Side-chain requirements for an antibody Fv against a bacterial YwqJ-like deaminase

The site on this bacterial YwqJ-like deaminase posed a problem of mixed chemistry. Acidic and basic side chains lay among phenylalanines and leucines, along a helix and its adjoining loops, so a binder had to cover nonpolar surface while compensating any charged group that it shielded from water. A series of antibody Fv variants was ranked against this site. All structures and outcomes came from computational prediction, and none was measured in an experiment.

The target sequence was: MSDTVPGTASSLLVQGTITSQTNLTGDGEPRLHPAVREFFDGLVPSLREPFLGYCAESALVSDRLYAVDARRADGGTTSLAEAPAHFAGAALVSRKVRPHGDPEHGAPAPLCRSCAALAEAFGITVLQDS

The starting Fv, numbered sequentially along each chain, was: VH: QVQLQESGPGLVKPSETLSLTCTVSGFSVSGGSSHWVRQAPGKGLEWLGVIRYDGNTYYNTPFTSRLTISVDTSKNQFSLKLSSVTAADTAVYYCARSSWLALAHWGQGTLVTVSS VL: EIVLTQSPDFQSVTPKEKVTITCRASQSVSNSLHWYQQKPDQSPKLLIKHAKTLQSGIPSRFSGSGSGTDFTLTINSLEAEDAATYYCQQDKSDPYTFGQGTKLEIK

Co-folded model of the target and the binder:
Amino acid sequence: MSDTVPGTASSLLVQGTITSQTNLTGDGEPRLHPAVREFFDGLVPSLREPFLGYCAESALVSDRLYAVDARRADGGTTSLAEAPAHFAGAALVSRKVRPHGDPEHGAPAPLCRSCAALAEAFGITVLQDS
Amino acid sequence: QVQLQESGPGLVKPSETLSLTCTVSGFSVSGGSSHWVRQAPGKGLEWLGVIRYDGNTYYNTPFTSRLTISVDTSKNQFSLKLSSVTAADTAVYYCARSSWLALAHWGQGTLVTVSS
Amino acid sequence: EIVLTQSPDFQSVTPKEKVTITCRASQSVSNSLHWYQQKPDQSPKLLIKHAKTLQSGIPSRFSGSGSGTDFTLTINSLEAEDAATYYCQQDKSDPYTFGQGTKLEIK
């Protein structure tokens, strides 16, 4: 029940395009872009959250990079070193997802430690209510 | 596709520095995390330490004063230096890299013997 | 430091038998627990990551279970090629640690 319901929905604005995702639930390894995987593989344990890579934010960053790769003339894969340039001026916002009738539904959701580190490394502005 | 290859001297004299290099293909050493693990003859696996994407290192407690792990991004290599070695440092040394945190990629291992 | 204690240290087994190896952590590692197989004179090979996720190319007779402090690797119908030493390993915190190993031999 609760393990299968997304807890967060996020939107990424990059160069006038808005994309949205929810966090993943369930078994199996998340399918993330190699650059995002390499970033997370390099995190110190104190910055790792449970379910690392299942966040909506990491899915949005990954989706953007896959879209960038699809447009490359050389058919290559964007490296971790190249990745931040593709997020210039980008912004993220995240909201809580809760069952029908829960007053927390739609409330701001702060980024977890891991996705906050990802956003910082890629130069993504996180939009949060105070 | 990802391959790791250890290289370095197989024999080191006591009190000297053990120096090994791991050459990586298929991944960049500037991302992810790069680990050294050793195994004394007939014994279990012992994690030595890691260098991470931002240059952050962590060395296992017995080795904090003697171990240095470094990266050479131009050669896509990472290295181990272990100073002041004794016979207790005789082991097979493995380099390893993570794939989604777990150590999925291992070199073939190189035996280093510490003997006069 | 998180200590991982495996049981048993050694087991002599007959092909086709079910084999269970346990790993107990001195404090919770959540699902940050991985299983490796090492055959004589070979590098360790990742079998299962995050307690339960079977790696590509690993036979389905291998499975993992558990979370927190108690973990199990199961070989459902042992084959002769499964004779090896098995290690659990945690990456919940630095330093990373391995269990002492469980050696399986074929009768």
């Amino acid at each position: 029940m609760s393990d299968t319901v997304p807890g967060t929905a996020s939107s990424l604005l990059v160069q006038g395009t808005i994309t949205s995702q929810t966090n993943l639930t369930g078994d199996g390894e998340p399918r993330l872009h190699p650059a995002v995987r390499e970033f997370f593989d390099g995190l110190v344990p104190s910055l790792r959250e449970p379910f690392l890579g299942y966040c909506a934010e990491s899915a949005l960053v990954s989706d953007r990079l896959y879209a960038v790769d699809a447009r490359r003339a050389d058919g290559g894969t964007t490296s971790l070193a190249e990745a931040p340039a593709h997020f210039a001026g980008a912004a993220l916002v995240s909201r809580k997802v809760r069952p029908h009738g829960d007053p927390e539904h739609g409330a701001p959701a702060p980024l977890c430690r891991s996705c906050a580190a990802l956003a910082e490394a890629f130069g993504i502005t996180v939009l949060q209510d105070s | 596709q990802v391959q790791l290859q250890e290289s370095g001297p197989g024999l080191v004299k006591p009190s000297e520095t053990l120096s090994l290099t791991c050459t990586v293909s298929g991944f960049s050493v500037s991302g992810g995390s790069s680990h050294w693990v050793r195994q004394a003859p007939g014994k279990g696996l012992e994690w030595l330490g890691v260098i991470r994407y931002d240059g952050n290192t962590y060395y296992n407690t017995p080795f904090t004063s003697r171990l240095t792990i470094s990266v050479d991004t131009s050669k896509n290599q990472f290295s181990l230096k272990l100073s002041s070695v004794t016979a207790a440092d005789t082991a097979v040394y493995y380099c390893a890299r993570s794939s989604w945190l777990a150590l999925a990629h291992w070199g073939q291992g190189t035996l280093v013997t510490v003997s006069s | 430091e998180i200590v991982l204690t495996q049981s048993p240290d050694f087991q002599s087994v007959t092909p086709k038998e079910k084999v269970t190896i346990t790993c107990r952590a001195s404090q919770s590692v959540s699902n940050s627990l991985h299983w490796y197989q090492q055959k004589p004179d070979q590098s360790p090979k990742l079998l299962i990551k995050h307690a339960k996720t079977l790696q590509s190319g690993i036979p389905s007779r291998f499975s993992g279970s558990g979370s927190g402090t108690d973990f199990t690797l199961t070989i459902n119908s042992l084959e002769a090629e499964d004779a090896a030493t098995y290690y659990c390993q945690q990456d919940k915190s630095d330093p990373y640690t391995f269990g002492q190993g469980t050696k399986l031999e074929i009768k």

In the starting model, VH G32 and S33 of CDR-H1 hydrogen-bonded to the target backbone at E38 and D41, while VH R52 and Y53 of CDR-H2 lay around target G42. In CDR-H3, VH W100 rested against a broad patch that included target F40, and the backbones of VH W100 and L101 bonded to target D41. VL reached target E29, P45 and R48.

The first candidate carried VH G31R+Y53E+S99R. VH Y53 had rested against target F39 and G42, whereas VH G31 had only grazed target E38 and L80, and VH S99 target D41. Under this variant, interaction with the target was predicted to be strongly disfavoured. No reliable pose emerged. Exchanging a ring for a carboxylate beside a phenylalanine may have been costly, but the two arginines could also have contributed.

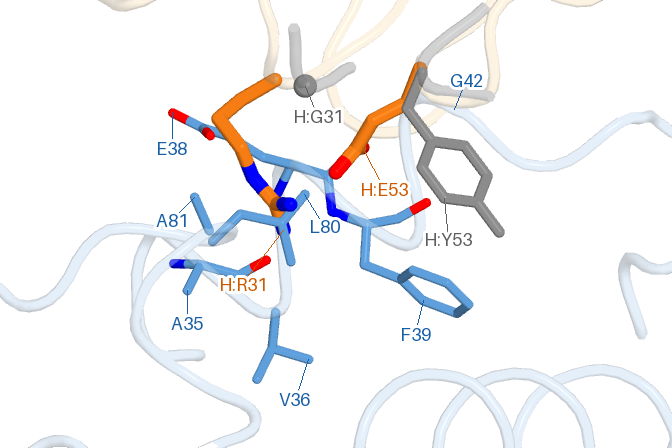
VH Y53E and G31R are overlaid on the earlier pose near target E38, F39, G42 and L80, with old side chains in gray, new ones in orange and target residues in blue. In every panel, a dashed line is a polar contact in that particular model; the description keeps to bonds found in a majority of the models.

The next candidate, VH S33E, replaced a serine that hydrogen-bonded to the backbone of target D41. With this mutation, the binder was expected to bind much less tightly. The complex could not be modelled with confidence. Glutamate probably demanded too much room, and it could not donate a hydrogen bond as the hydroxyl could.

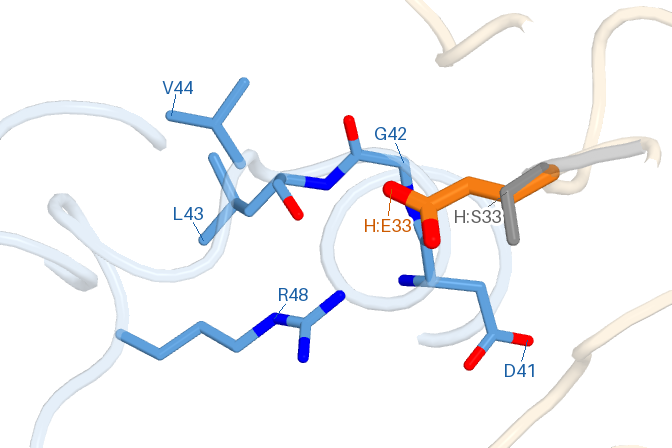
VH S33E is overlaid on the earlier pose beside target D41, G42 and R48.

VH S28G+S99F was then combined with VL Y96I. VH S28 had no stable contact, VH S99 brushed target D41, and VL Y96 hydrogen-bonded to target R48. Taken together, the mutations appeared to disfavour modelled binding strongly. The binding geometry was left uncertain, and either the removal of the tyrosine hydroxyl or the added bulk in CDR-H3 could have been responsible.

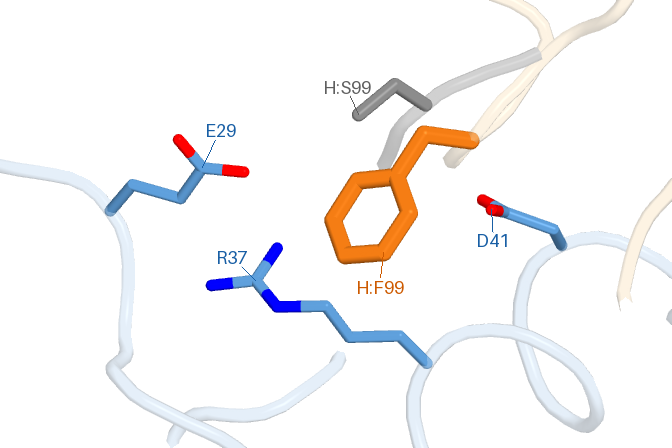
VH S99F is superimposed on the earlier pose near target E29, R37 and D41.

VH S28R+Y53T+S99A altered two peripheral serines along with the ring that covered target F39 and G42. Under this variant, the computed interaction was far less favourable. No dependable structure resulted, although threonine was plausibly too short to cover the same surface as tyrosine.

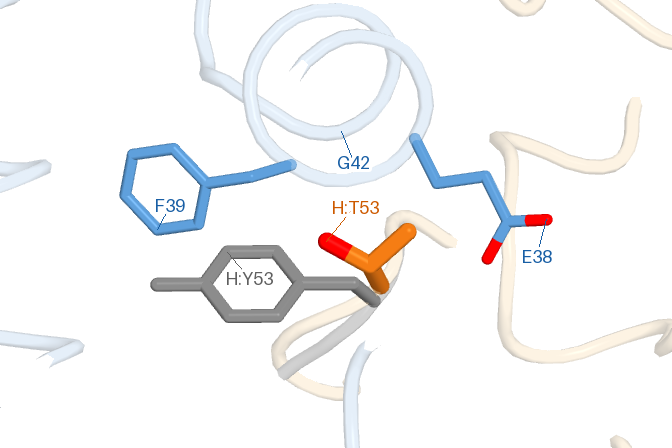
VH Y53T is placed on the earlier pose beside target E38, F39 and G42.

VH S98I changed a CDR-H3 serine that lay against target D41. With it, the binder was expected to bind more tightly, and this became the best design so far. Isoleucine kept the contact, and VL D91 gained a salt bridge to target R48. However, VH W100 lost its packing with target L52 and G53, as did VH L101 with target R48. The larger side chain may have reseated the loop, but these mixed changes did not clearly explain the gain.

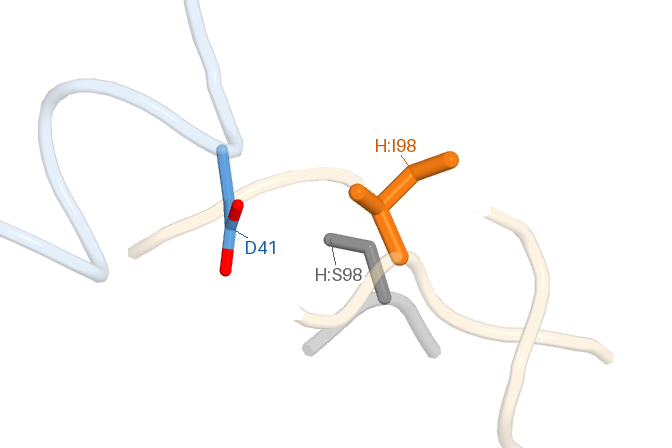
VH S98I is shown beside target D41.

On that background, VH S28H was joined by VL K49Y+D91Y. VH S28 grazed target E38, VL K49 had no stable partner in this model, and VL D91 held target R48 through a salt bridge and a backbone hydrogen bond. As a group, the mutations appeared to disfavour predicted binding. VH H28 made no lasting contact, VL Y49 skimmed target E29, and VL Y91 only brushed target P45 and R48. Losing both bonds to that arginine was the likeliest cost, even though VH L101 regained contact with it.

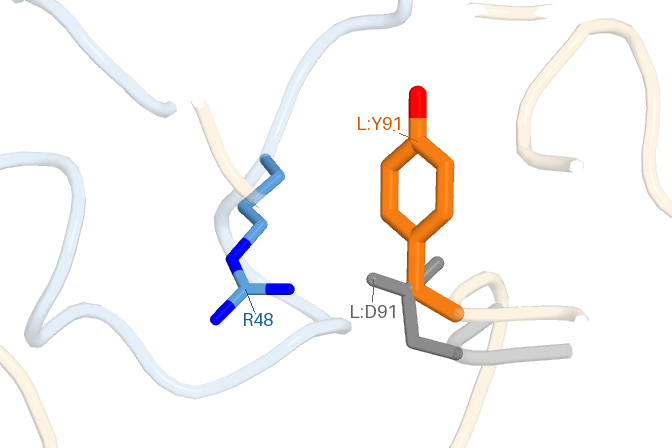
VL D91Y is shown with target R48.

VH F27M+S33F+L101H followed. VH F27 had lightly touched target E38, VH S33 had bonded to the backbone of target D41, and VH L101 had lain against target L52 while its backbone bonded to D41. Under this variant, interaction was predicted to be heavily disfavoured. No trustworthy pose was obtained. As with VH S33E, crowding at the serine position was a reasonable suspicion, though it was not isolated here.

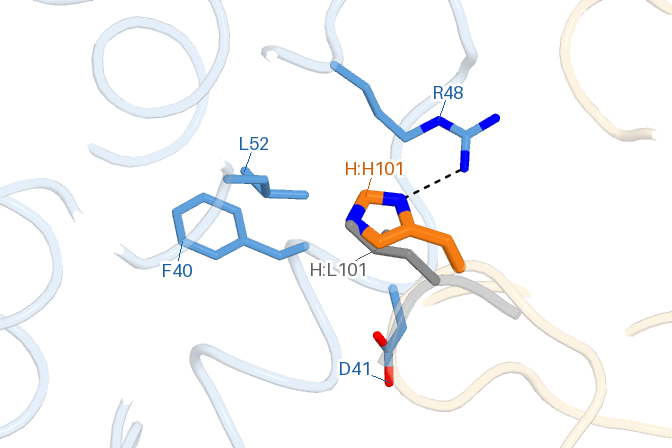
VH L101H is shown among target F40, D41, R48 and L52.

VH S99D introduced an acid where serine had made only glancing contact with target D41. The binder was expected to bind more tightly with this mutation, which was carried forward alongside VH S98I. The aspartate formed a salt bridge with target R37, an attraction that apparently outweighed its proximity to the like charge of target D41.

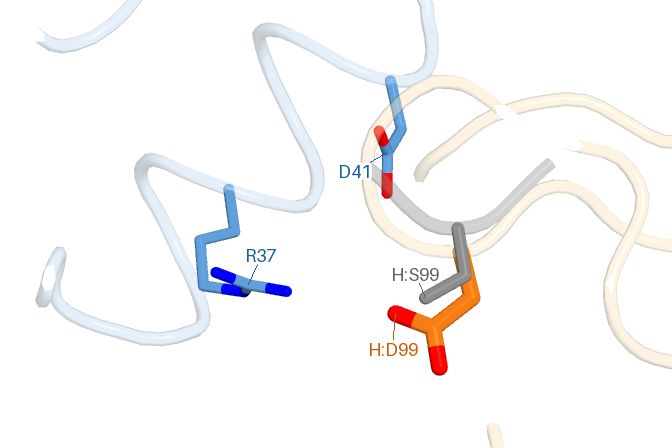
VH S99D is shown with target R37 and D41.

Another candidate combined VH R52Y+L101E with VL K92Y. VH R52 had lain across target G42 and V44, VH L101 had engaged target D41 and L52, and VL K92 had grazed target P45. Together, these changes appeared to weaken modelled binding greatly. The Fv could not be placed reliably. A carboxylate at VH 101, between a target leucine and aspartate, was one plausible liability, and the loss of the VH arginine was another.

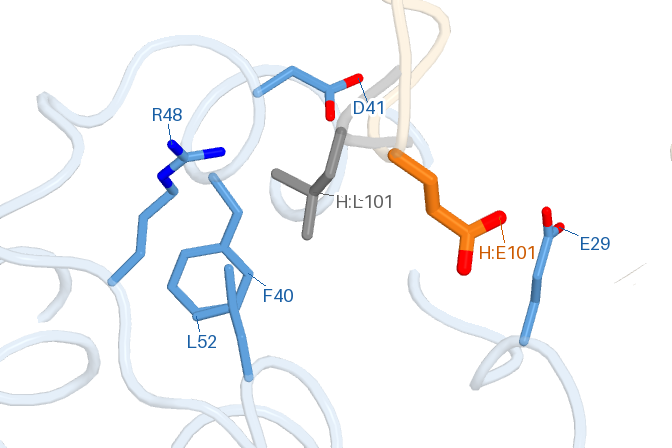
VH L101E is overlaid on the earlier pose near target F40, D41, R48 and L52.

VH Y53D changed only the ring that rested on target F39 and G42. Under this variant, the predicted interaction was strongly disfavoured. The pose shifted, and aspartate made only marginal contact with target E38, F39, G42 and L80. This largely nonpolar patch, bordered by an acid, seemed ill suited to a short charged residue, a reading consistent with the earlier candidates that put glutamate or threonine here.

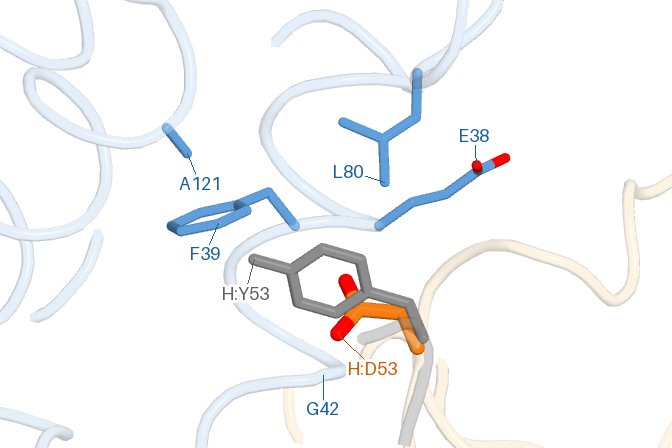
VH Y53D is shown near target E38, F39, G42 and L80.

VH L101I substituted an isomer for the leucine that contacted target D41 and L52. With it, the binder was expected to bind about as tightly, and leucine was retained. Isoleucine preserved the backbone hydrogen bond to target D41 but gave up the packing with target L52, which suggested that this side-chain contact contributed little.

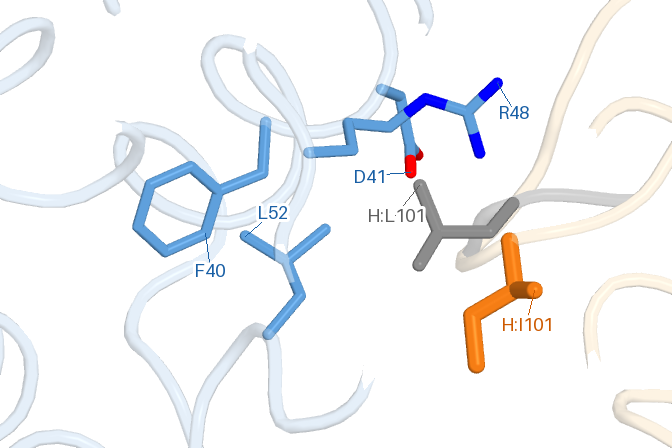
VH L101I is shown among target F40, D41, R48 and L52.

VH R52Y+L101I was next paired with VL D91L. Besides the same leucine, this replaced the arginine over target G42 and V44 and the aspartate bridged to target R48. Taken as a set, the mutations appeared to disfavour computed binding severely. No pose was well supported. Because VH L101I alone had been neutral, suspicion fell on the other two changes, both at positions altered in earlier unfavourable combinations.

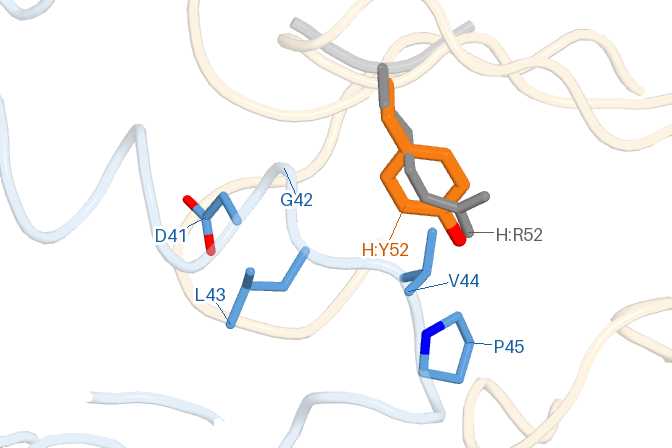
VH R52Y is superimposed on the earlier pose beside target G42, V44 and P45.

VH F27K+Y53F+I98Y involved all three VH loops. The outgoing residues had, respectively, brushed target E38, covered target F39 and G42, and lain against target D41. Under this variant, interaction was predicted to be favoured, and it became the best design so far. VH K27 packed against target E38 and formed a salt bridge with it, and that glutamate also gained a salt bridge from VH R97 and a further hydrogen bond from the VH G32 backbone. VH F53 extended the ring's contacts to target L80, VH Y98 remained against target D41, and VH R52 came near the like charge of target R48. Fuller pairing of the glutamate and better nonpolar coverage probably helped, but no single mutation could be credited.

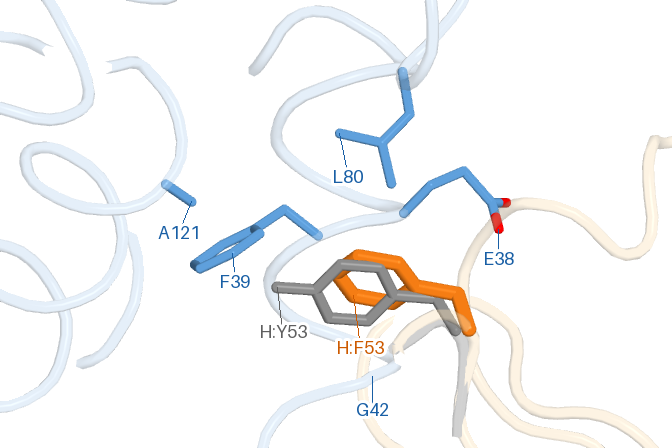
VH Y53F is shown near target E38, F39, G42 and L80.

From this design came VH G32D+S33I+L101Y. VH G32 had hydrogen-bonded to target E38, VH S33 to the backbone of target D41, and VH L101 had engaged target D41 and L52. With these mutations, the binder was expected to bind far less tightly. The prediction gave no reliable arrangement, perhaps because enlarging two small residues prevented CDR-H1 from approaching the helix.

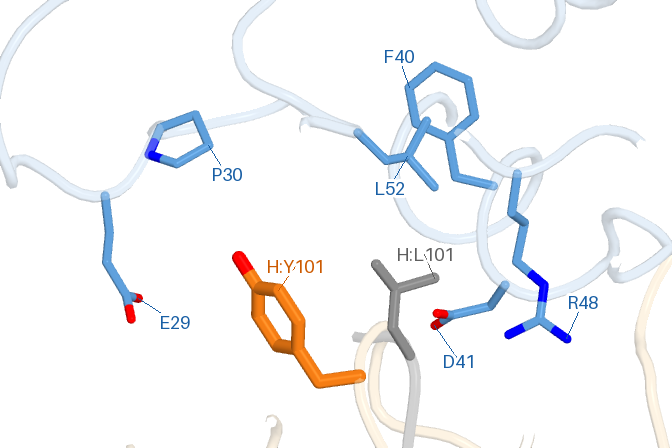
VH L101Y is placed on the earlier pose near target F40, D41, R48 and L52.

VH N56R replaced a CDR-H2 asparagine that just reached target V44. Taken on its own, it appeared neutral for predicted binding and was not kept. Arginine touched the valine equally lightly, as might be expected at the rim of an interface. VH R52 gained a hydrogen bond to the backbone of target L43 without evident benefit.

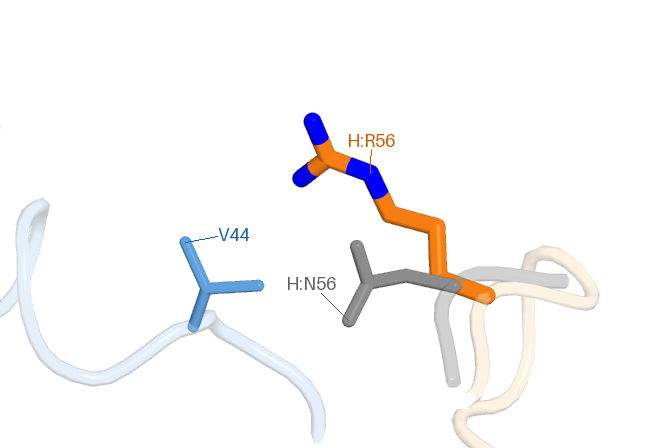
VH N56R is shown beside target V44.

VH G32L+L101M was tested with VL S93F. The glycine had bonded to target E38, the leucine had engaged target D41 and L52, and the serine had skimmed target P45. Under this variant, the modelled interaction was strongly disfavoured. VH M101 added packing with target F40 and R48, and VL F93 remained peripheral. The new leucine at VH 32 lay against target E38 without the glycine's hydrogen bonds, while VH K27 lost its hold on that glutamate and VH S33 its bond to target D41. New bonds from VH S33 to target E38 and from VH R52 to target G42 apparently did not compensate for the disturbance of CDR-H1.

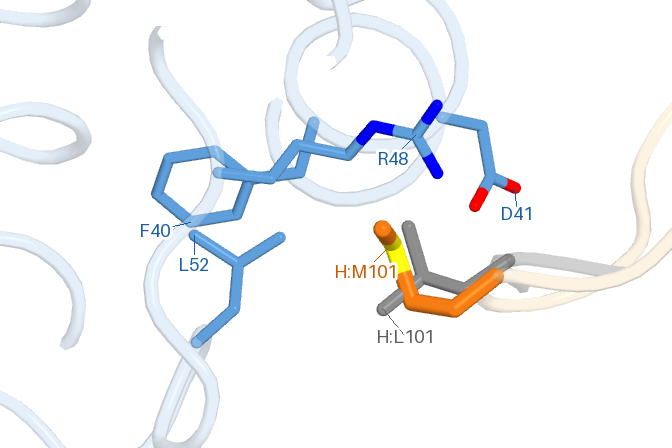
VH L101M is shown among target F40, D41, R48 and L52.

VH G32K changed only the glycine whose backbone bonded to target E38. With lysine there, the binder was expected to bind much less tightly. No credible pose was found, despite a charge complementary to the glutamate. Since candidates with aspartate and leucine here had also fared poorly, the position seemed to depend on the small size or backbone freedom of glycine.

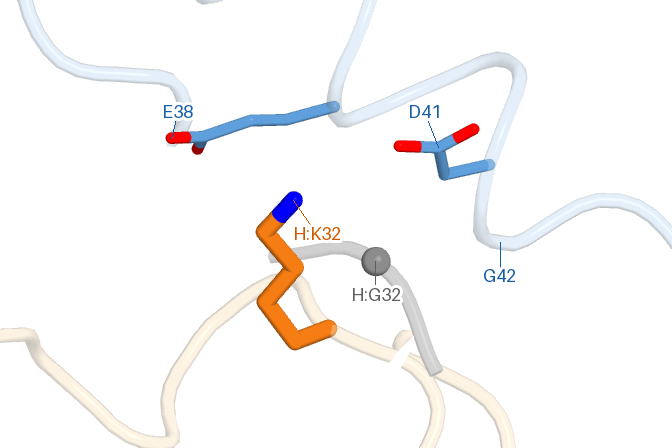
VH G32K is shown near target E38, D41 and G42.

The best design overall carried VH F27K+Y53F+S98Y+S99D with VL unchanged. It was predicted to bind far better than the start, through a confidently modelled interface.

Its sequence was: VH: QVQLQESGPGLVKPSETLSLTCTVSGKSVSGGSSHWVRQAPGKGLEWLGVIRFDGNTYYNTPFTSRLTISVDTSKNQFSLKLSSVTAADTAVYYCARYDWLALAHWGQGTLVTVSS VL: EIVLTQSPDFQSVTPKEKVTITCRASQSVSNSLHWYQQKPDQSPKLLIKHAKTLQSGIPSRFSGSGSGTDFTLTINSLEAEDAATYYCQQDKSDPYTFGQGTKLEIK

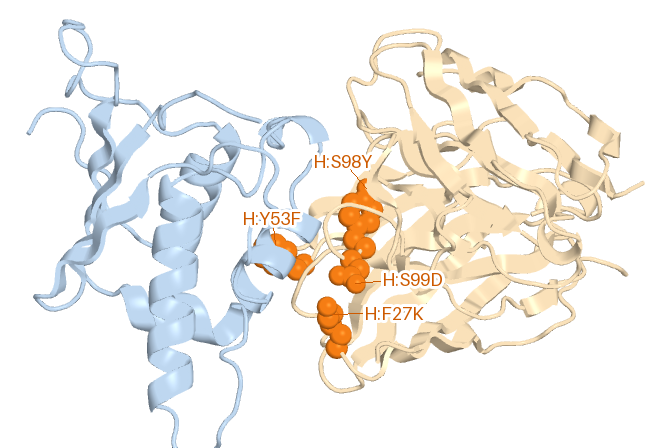
The whole final complex is shown with the target in pale blue, the binder in pale orange and the side chains that differ from the start as orange spheres.

Overall, the predictions favoured a binder that approached the target helix closely, with glycine at VH 32, serine at VH 33 and the CDR-H3 backbone bonded to target D41. Nonpolar coverage came from an aromatic ring at VH 53 over target F39, G42 and L80, from VH R52 across target G42 and V44, and from VH W100, which was never varied. Isoleucine or tyrosine suited VH 98, and leucine or isoleucine VH 101. The preferred designs also met target E38 with VH K27 and R97, and target R48 with VL D91 and Y96. Aspartate was favoured at VH 99, although its bridge to target R37 was not evident in the final model. The predictions argued against enlarging VH 32 or 33 and against short or acidic side chains at VH 53. Less directly, since these changes came only in combinations, they also argued against replacing VH R52 or removing the VL partners of target R48.